Designing a minibinder against an MmcQ/YjbR family protein

A tryptophan on one of the target's strands lies amid a patch of aromatic side chains, bordered by lysines and a loop carrying histidine and methionine. The target is an MmcQ/YjbR family DNA-binding protein from Corynebacterium, or possibly one domain of it, and the binder is a helical protein of 81 residues.

Target sequence: MSLSPSLHSLVRDVALQQANAEEMPFAGTWEAFKVKGKWFALLGMLNGKQILNVKVDPFEGERLRETYRGITPGYHMNKRHWITITEGEDVPAELVKELVVDSYRLVSGL

Starting binder: SSEEVMAKHGISKEAVKEVLSTFESLREMVVKDPNKAVRIFNGKLEGLAKKYGLTPAQIQVVKIQMERFVVQIVEAAEDAQ

Backbone model:
């Protein structure tokens, strides 16, 4: 029986649907998605769990972190403009998809 | 900070200083080719680990700090564009 896709699989699918998005390995174990030479999503591992970093509007980032246990300040990144989503927590797949698209739009200027 | 994290994991002051110096020596390479910078650092880490007697757990801590260094530099470089 097929279960829900992993966080990385879900994100990869959505990110590569975005115009001119490019995927590349990064820093050994991370995977980065870029548009116009800038990151909009990073996939990694933390404490054995899949994580996603995306760019956000700082006020929306604050709201998200207050609302979801699975959303924390961006791991390794600027904490005002980036958030981390951790797999296996309280973040719905639909919200993950929206956050990837929103990050893409922020970075690409759309 | 990377210094604080490494110290908390029992990495000596001398080792921390040399690790951070090694990170800094790679700054330009991180901007140009971050994957190559990580490969170069990992090669240097073998020597540093032997020199300072780093345990496997301490080596992993250092690798995580290298990831942090790389991500922060690339993010800053992208912000400057």
């Amino acid at each position: 029986m097929s279960l829900s896709p992993s966080l990385h699989s879900l994100v990869r699918d959505v990110a590569l649907q975005q115009a001119n998005a490019e995927e590349m390995p990064f820093a050994g174990t991370w995977e980065a998605f870029k548009v116009k030479g800038k990151w909009f999503a990073l996939l990694g591992m933390l404490n054995g769990k899949q994580i996603l970093n995306v760019k956000v509007d700082p006020f929306e980032g604050e709201r998200l972190r207050e609302t979801y246990r699975g959303i924390t300040p961006g791991y390794h990144m600027n904490k005002r403009h980036w958030i981390t989503i951790t797999e296996g927590e309280d973040v719905p797949a639909e919200l993950v998809k929206e956050l990837v698209v929103d990050s893409y739009r922020l970075v690409s200027g759309l | 900070s990377s210094e604080e994290v490494m110290a908390k994991h029992g990495i000596s002051k001398e080792a921390v200083k040399e690790v951070l110096s090694t990170f800094e020596s790679l700054r330009e390479m991180v901007v140009k080719d971050p994957n190559k910078a990580v490969r170069i650092f990992n090669g240097k880490l073998e020597g540093l680990a032997k020199k300072y007697g780093l345990t496997p757990a301490q080596i992993q801590v250092v690798k995580i700090q290298m990831e942090r260094f790389v991500v922060q530099i690339v993010e800053a470089a992208e912000d400057a564009q």

All structures here are models, and every effect on binding is predicted from those models rather than measured. Mutations are always in the binder, and three-letter names refer to the target unless marked otherwise. The baseline is the best design so far, on which each trial is built and against which it is judged.

At the start, the binder's fourth helix runs across that tryptophan, Trp39, and neighbouring Phe26, Trp30, His76 and Met77. Its third helix meets the stretch from Pro25 to Ala27.

Trial 1 changes glutamate 67 to tyrosine, replacing a fourth-helix side chain that hydrogen bonds to Trp30. The variant underperforms badly in silico. It has no reliable docked position, so its contacts are unknown, but a bulky phenol may be unable to take the carboxylate's place beside the indole NH.

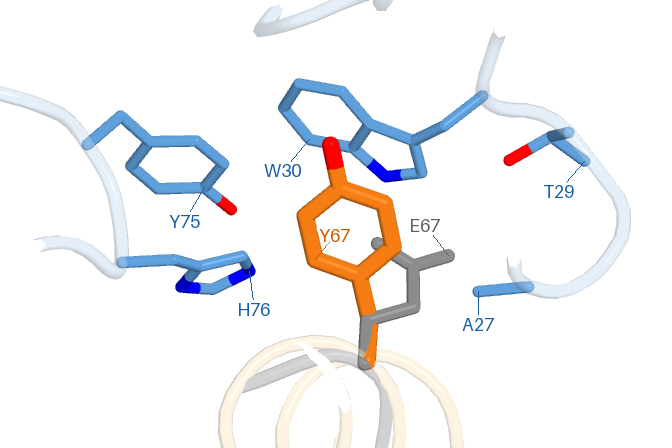
Glutamate 67 to tyrosine, overlaid on the baseline pose near Trp30 and His76, with the old side chain gray, the new one orange and target residues blue. In every panel, a dashed line is a polar contact in that particular model; some don't hold up in repeat predictions, and the text doesn't count them.

Trial 2 combines valine 38 to phenylalanine, glutamate 67 to asparagine and glutamine 72 to alanine. The valine rests on Ala27 from the third helix, the glutamate bonds to Trp30, and the glutamine grazes His76. This design falls far below the baseline, again without a dependable placement. Asparagine may be too short to reach Trp30, or phenylalanine may crowd Ala27.

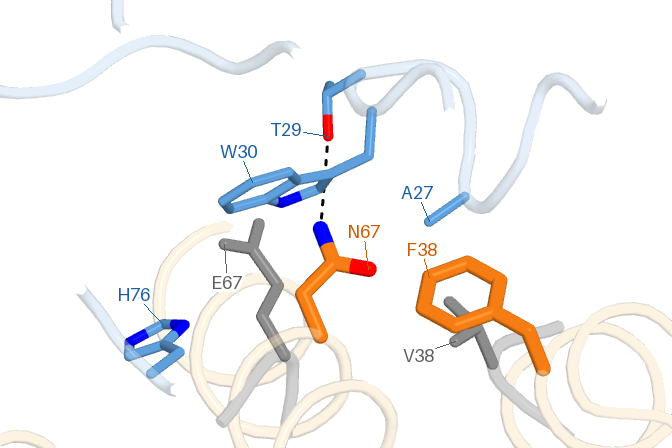
Glutamate 67 to asparagine and valine 38 to phenylalanine, with Ala27 and Trp30.

Trial 3 makes arginine 68 to asparagine, valine 71 to threonine and glutamate 75 to phenylalanine. The arginine lies against His76, and the valine among Phe26, Trp39, His76 and Met77. The glutamate touches Met77 and Asn78, hydrogen bonding to Trp82 and the Asn78 backbone. In silico, the combination underperforms. The new ring reaches into the aromatic patch, threonine bonds to His76 and asparagine to Tyr75, while binder Glu67 trades its Trp30 bond for one to the Thr29 backbone. The new contacts apparently do not repay the lost ones.

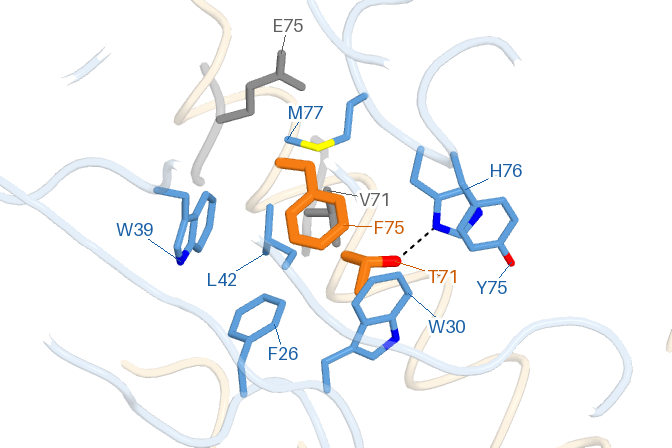
Glutamate 75 to phenylalanine and valine 71 to threonine, with Phe26, Trp30, Trp39 and His76.

Trial 4 changes arginine 27 to lysine in the second helix, where the arginine has no lasting target contact. The variant is about level with the baseline and is not kept. Lysine preserves the charge and also stays clear of the target.

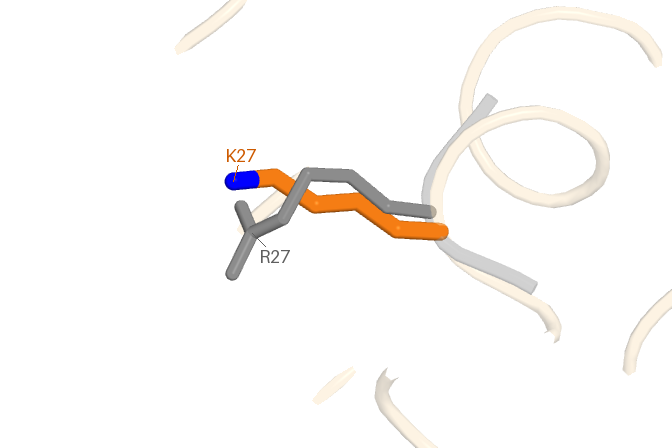
Arginine 27 to lysine, with no target residue near enough to draw.

Trial 5 brings together arginine 68 to lysine, glutamate 78 to glutamine and aspartate 79 to glutamate. The arginine contacts His76, the glutamate lies on Lys38 and Trp39 and bonds to the Trp39 backbone, and the aspartate only brushes Lys55. The result outperforms in silico and becomes the baseline. Positions 68 and 78 keep their partners, and the longer acid at 79 forms a salt bridge with Lys55. Binder Val71 gains Leu42 and binder Gln81 gains Lys38, though some Phe26 packing goes. The salt bridge may help, but no mutation is isolated.

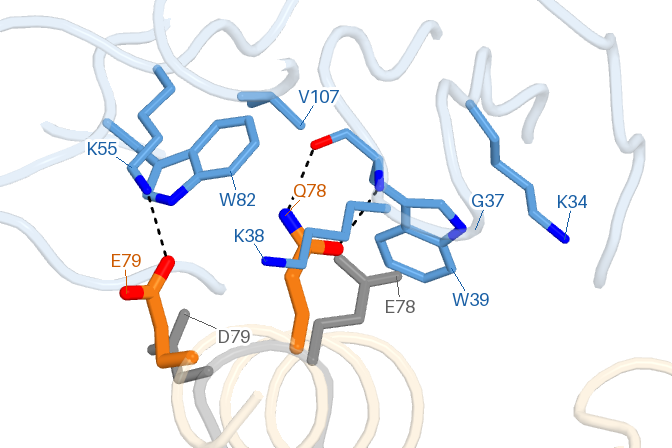
Glutamate 78 to glutamine and aspartate 79 to glutamate, with Lys38, Trp39 and Lys55.

Trial 6 tests glutamate 67 to glutamine, lysine 68 to phenylalanine and valine 71 to arginine. These residues meet Trp30, His76 and the hydrophobic pocket around Trp39, respectively. The variant underperforms by a wide margin, and its docking is uncertain. Burying arginine's charge among nonpolar side chains is a plausible cause, though the other mutations may contribute.

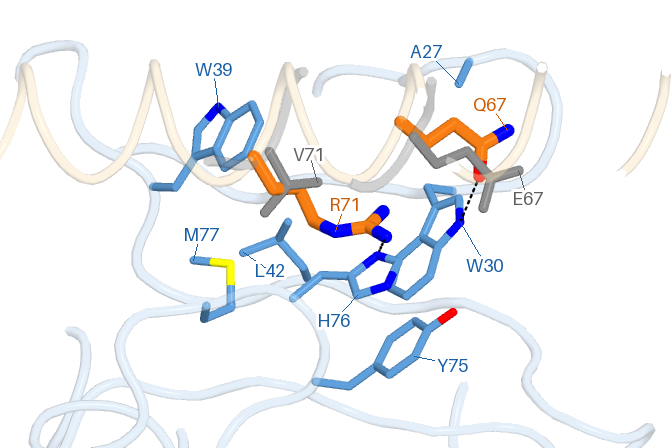
Valine 71 to arginine and glutamate 67 to glutamine, with Trp30, Trp39, Leu42 and His76.

Trial 7 changes valine 71 to isoleucine. The valine touches Phe26, Trp39, Leu42, His76 and Met77. Isoleucine outperforms it in silico and is carried forward. It keeps those neighbours and adds Trp30, suggesting that its extra carbon fills space the valine leaves empty.

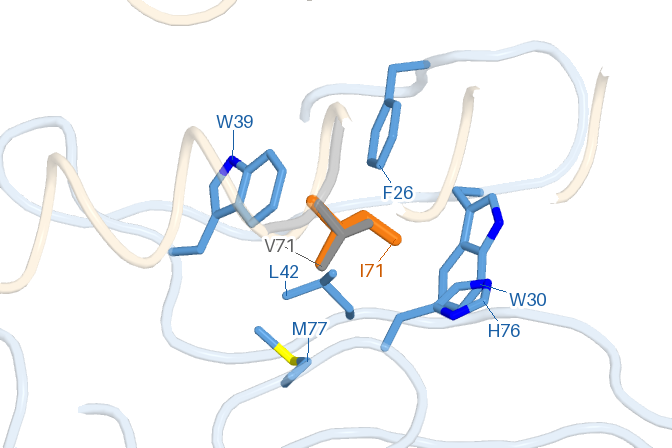
Valine 71 to isoleucine, among Phe26, Trp30, Trp39, Leu42, His76 and Met77.

Trial 8 makes glutamate 67 to glutamine, lysine 68 to glutamate and glutamate 75 to glutamine. In the baseline, position 67 bonds to Thr29 and Trp30, 68 lies on His76, and 75 bonds to Trp82 and the Asn78 backbone. Predicted performance drops steeply. Glutamine 67 keeps Trp30 but loses Thr29 and Ala27, and the new glutamate still touches His76. Glutamine 75 packs against Met77 and Trp82 without its predecessor's hydrogen bonds, perhaps because an amide is a poorer acceptor than a carboxylate.

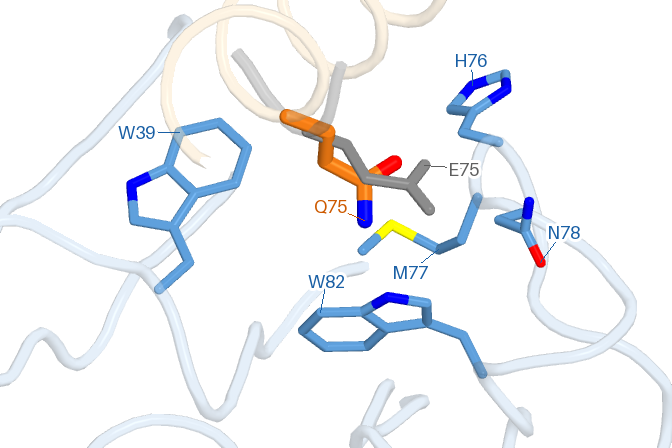
Glutamate 75 to glutamine, with Met77, Asn78 and Trp82.

Trial 9 changes glutamine 78 to arginine, where the glutamine rests on Lys38 and Trp39 and bonds to the Trp39 backbone. Arginine underperforms severely in silico. Those contacts vanish, its positive charge ends up near Lys34, and binder Glu75 stops packing against Asn78. Repulsion and the missing backbone bond probably both count.

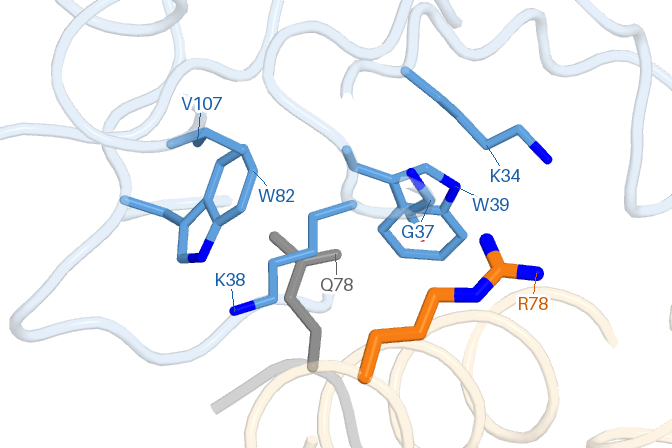
Glutamine 78 to arginine, with Lys34, Lys38 and Trp39.

Trial 10 pairs isoleucine 71 to valine with glutamate 79 to serine. The isoleucine sits in the pocket, and the glutamate pairs with Lys55. The variant underperforms the baseline. Valine gives up Trp30, serine makes no stable contact, and binder Glu75 loses Asn78. This agrees with trial 7, though the salt bridge's share is unclear.

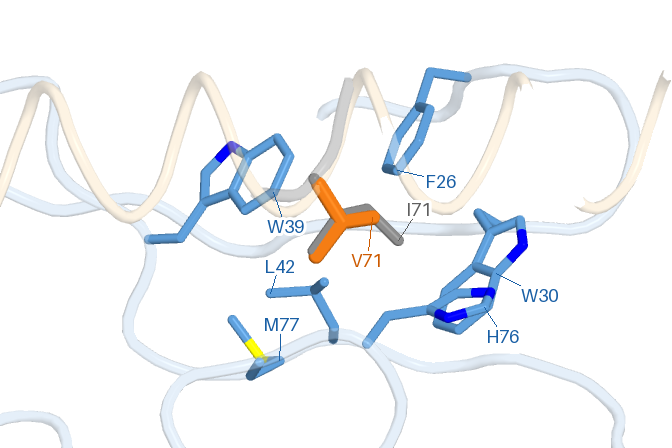
Isoleucine 71 to valine, with Phe26, Trp30, Trp39 and Leu42.

Trial 11 combines lysine 44 to tyrosine and isoleucine 71 to phenylalanine. The lysine, on the third helix, has no regular target partner, while the isoleucine spans the pocket. The pair outperforms in silico, and both mutations enter the baseline. Tyrosine also stays off the target. Phenylalanine keeps all of isoleucine's neighbours, binder Glu67 gains packing and a hydrogen bond with His76, and binder Glu75 gains Trp39. A ring fitting among aromatic walls is the likelier explanation, although a tyrosine effect cannot be excluded.

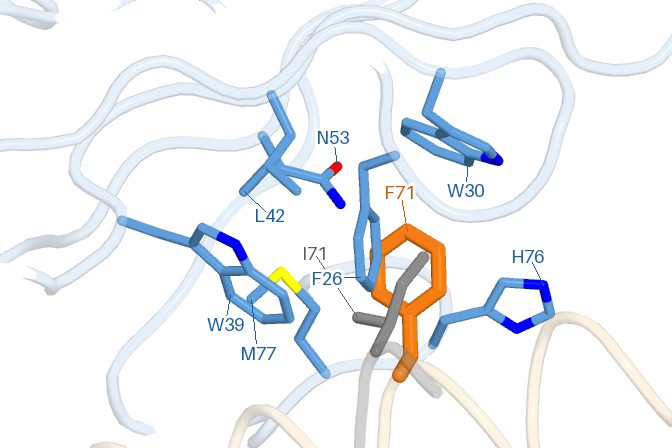
Isoleucine 71 to phenylalanine, among Phe26, Trp30, Trp39, Leu42, His76 and Met77.

Trial 12 makes glutamine 78 to arginine and glutamate 79 to arginine. The glutamine holds Lys38 and Trp39, while the glutamate has no persistent contact in this baseline. The design lands far behind in silico. Arginine 78 loses the backbone bond and sits near the like charge of Lys38, arginine 79 skims Asn78, and binder Glu67 leaves His76. As in trial 9, this lysine-rich edge seems to resist positive charge.

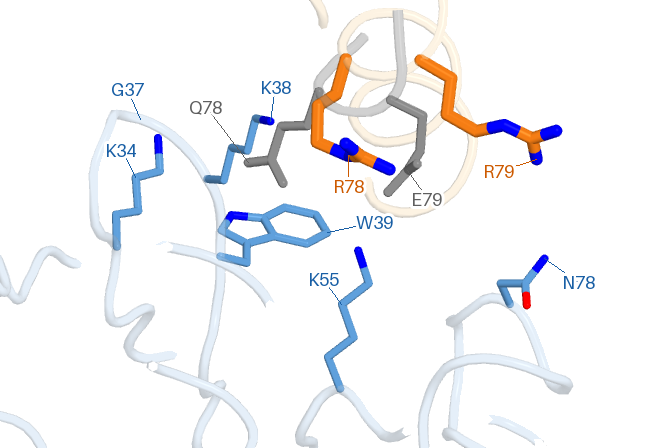
Glutamine 78 to arginine and glutamate 79 to arginine, with Lys34, Lys38, Trp39 and Asn78.

Trial 13 pairs glutamate 67 to proline with phenylalanine 71 to leucine. The glutamate bonds to Trp30 and His76 beside the pocket that the phenylalanine occupies. The variant underperforms heavily. Proline touches Ala27 and Trp30 but cannot make those bonds, and may distort the helix. Leucine loses Phe26, Trp39 and Met77, and new bonds from binder Gln72 to His76 apparently do not compensate.

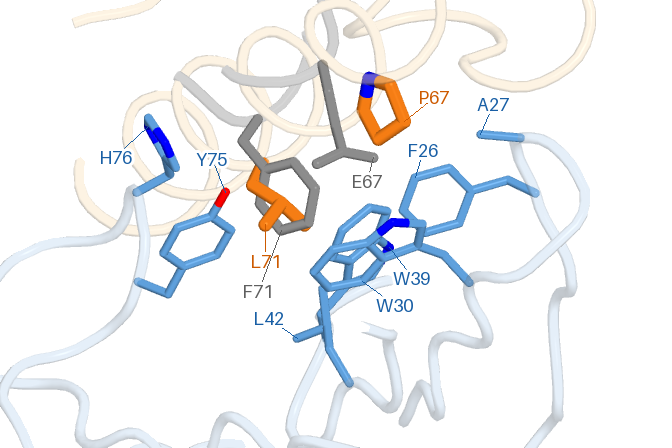
Phenylalanine 71 to leucine and glutamate 67 to proline, with Phe26, Trp30, Trp39 and His76.

Trial 14 changes phenylalanine 71 to leucine alone, at the centre of the pocket. Leucine underperforms greatly in silico. It touches the same residues as the ring, but binder Glu67 loses His76 and binder Glu75 trades packing on Trp39 for Trp82. The contacts only partly explain so large a drop, and side-chain shape may matter beyond hydrophobicity.

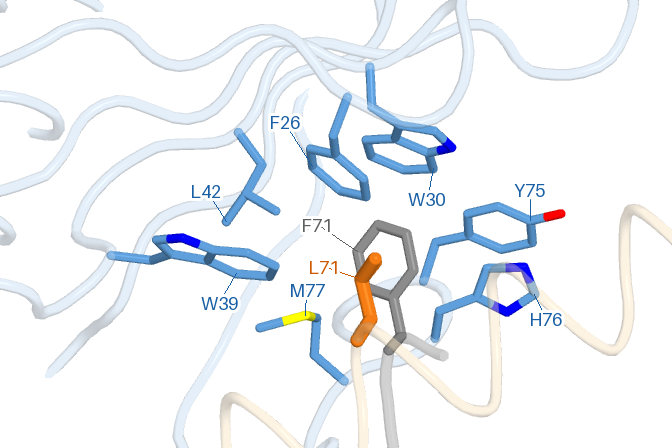
Phenylalanine 71 to leucine, with Phe26, Trp30, Trp39, Leu42 and Met77.

Trial 15 tests glutamate 67 to glutamine and phenylalanine 71 to lysine, replacing the acid that links Trp30 and His76 and the ring beside it. The variant trails the baseline by a long way, with no trustworthy binding geometry. As in trial 6, a charge in the pocket is suspect, but both trials also alter position 67.

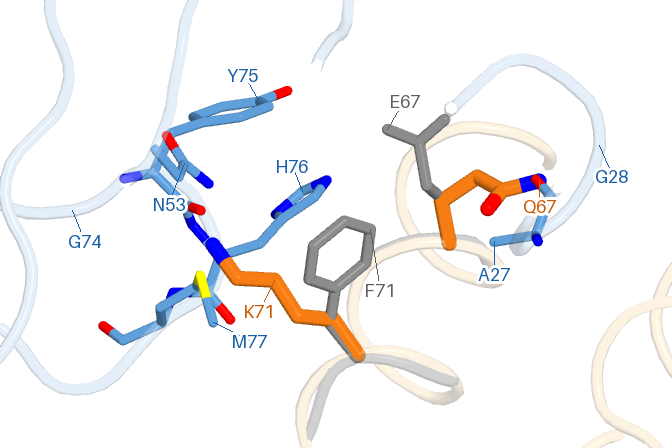
Phenylalanine 71 to lysine and glutamate 67 to glutamine, overlaid on the baseline pose near Ala27, His76 and Met77.

Trial 16 combines phenylalanine 71 to histidine and glutamine 72 to phenylalanine. The old ring fills the pocket, and the glutamine only just reaches His76. In silico, the pair underperforms sharply. Histidine misses Leu42, and the new phenylalanine lies on His76 and Met77. Binder Glu67 loses His76 and its packing on Trp30. A smaller, polar ring may suit the pocket poorly, or the added bulk at 72 may interfere.

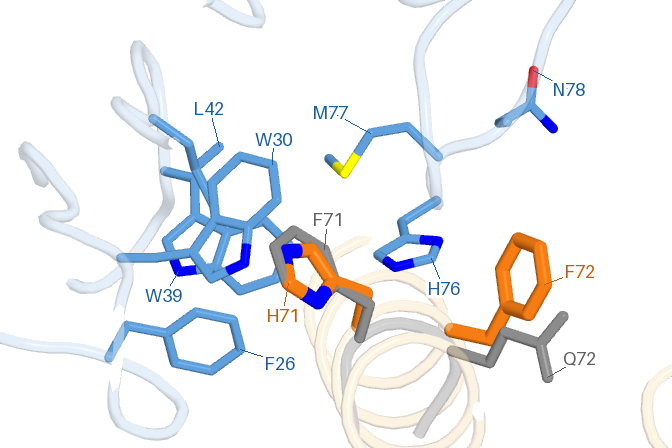
Phenylalanine 71 to histidine and glutamine 72 to phenylalanine, with Trp39, Leu42, His76 and Met77.

Trial 17 makes phenylalanine 71 to valine and glutamine 78 to glutamate, at the pocket and the Lys38 and Trp39 edge respectively. The design underperforms by a large margin. Glutamate keeps the glutamine's contacts, whereas valine loses Trp30 and Leu42 and binder Glu67 loses His76. An underfilled pocket seems the likelier cause.

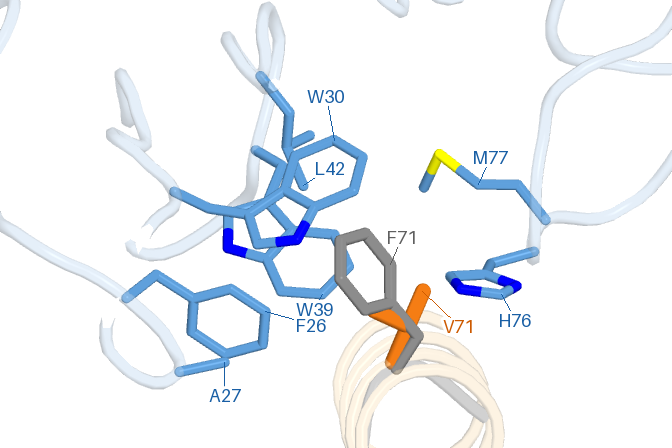
Phenylalanine 71 to valine, with Phe26, Trp30, Trp39 and Leu42.

The best design overall comes from trial 11. It far outperforms the start in silico and has a confidently modelled interface. It carries lysine 44 to tyrosine, arginine 68 to lysine, valine 71 to phenylalanine, glutamate 78 to glutamine and aspartate 79 to glutamate.

Final binder: SSEEVMAKHGISKEAVKEVLSTFESLREMVVKDPNKAVRIFNGYLEGLAKKYGLTPAQIQVVKIQMEKFVFQIVEAAQEAQ

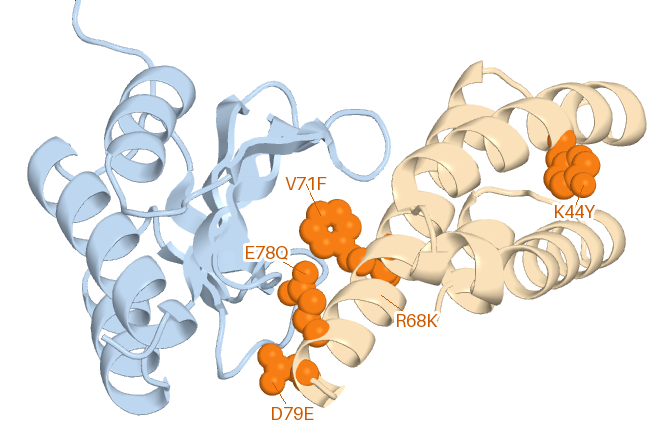
The final complex, with the target pale blue, the binder pale orange and side chains that differ from the start as orange spheres.

The predictions favor a large nonpolar side chain at binder position 71, with phenylalanine the best tried, in the pocket formed by Phe26, Trp30, Trp39, Leu42, His76 and Met77. They favor flanking glutamates, at 67 to bond with Trp30 and His76 and at 75 to bond with Trp82 and the Asn78 backbone, although 75 is only changed alongside other positions. At 78, glutamine or glutamate can hold the Trp39 backbone, and the best design uses glutamine. Binder Pro34, Asn35, Val38, Val70 and Val74 cover Phe26 and its neighbours, and binder Lys68 rests on His76, but their individual value is untested. The models argue against small, polar or charged residues at 71, leucine in place of its ring, giving up either flanking carboxylate, and positive charge near Lys34 and Lys38.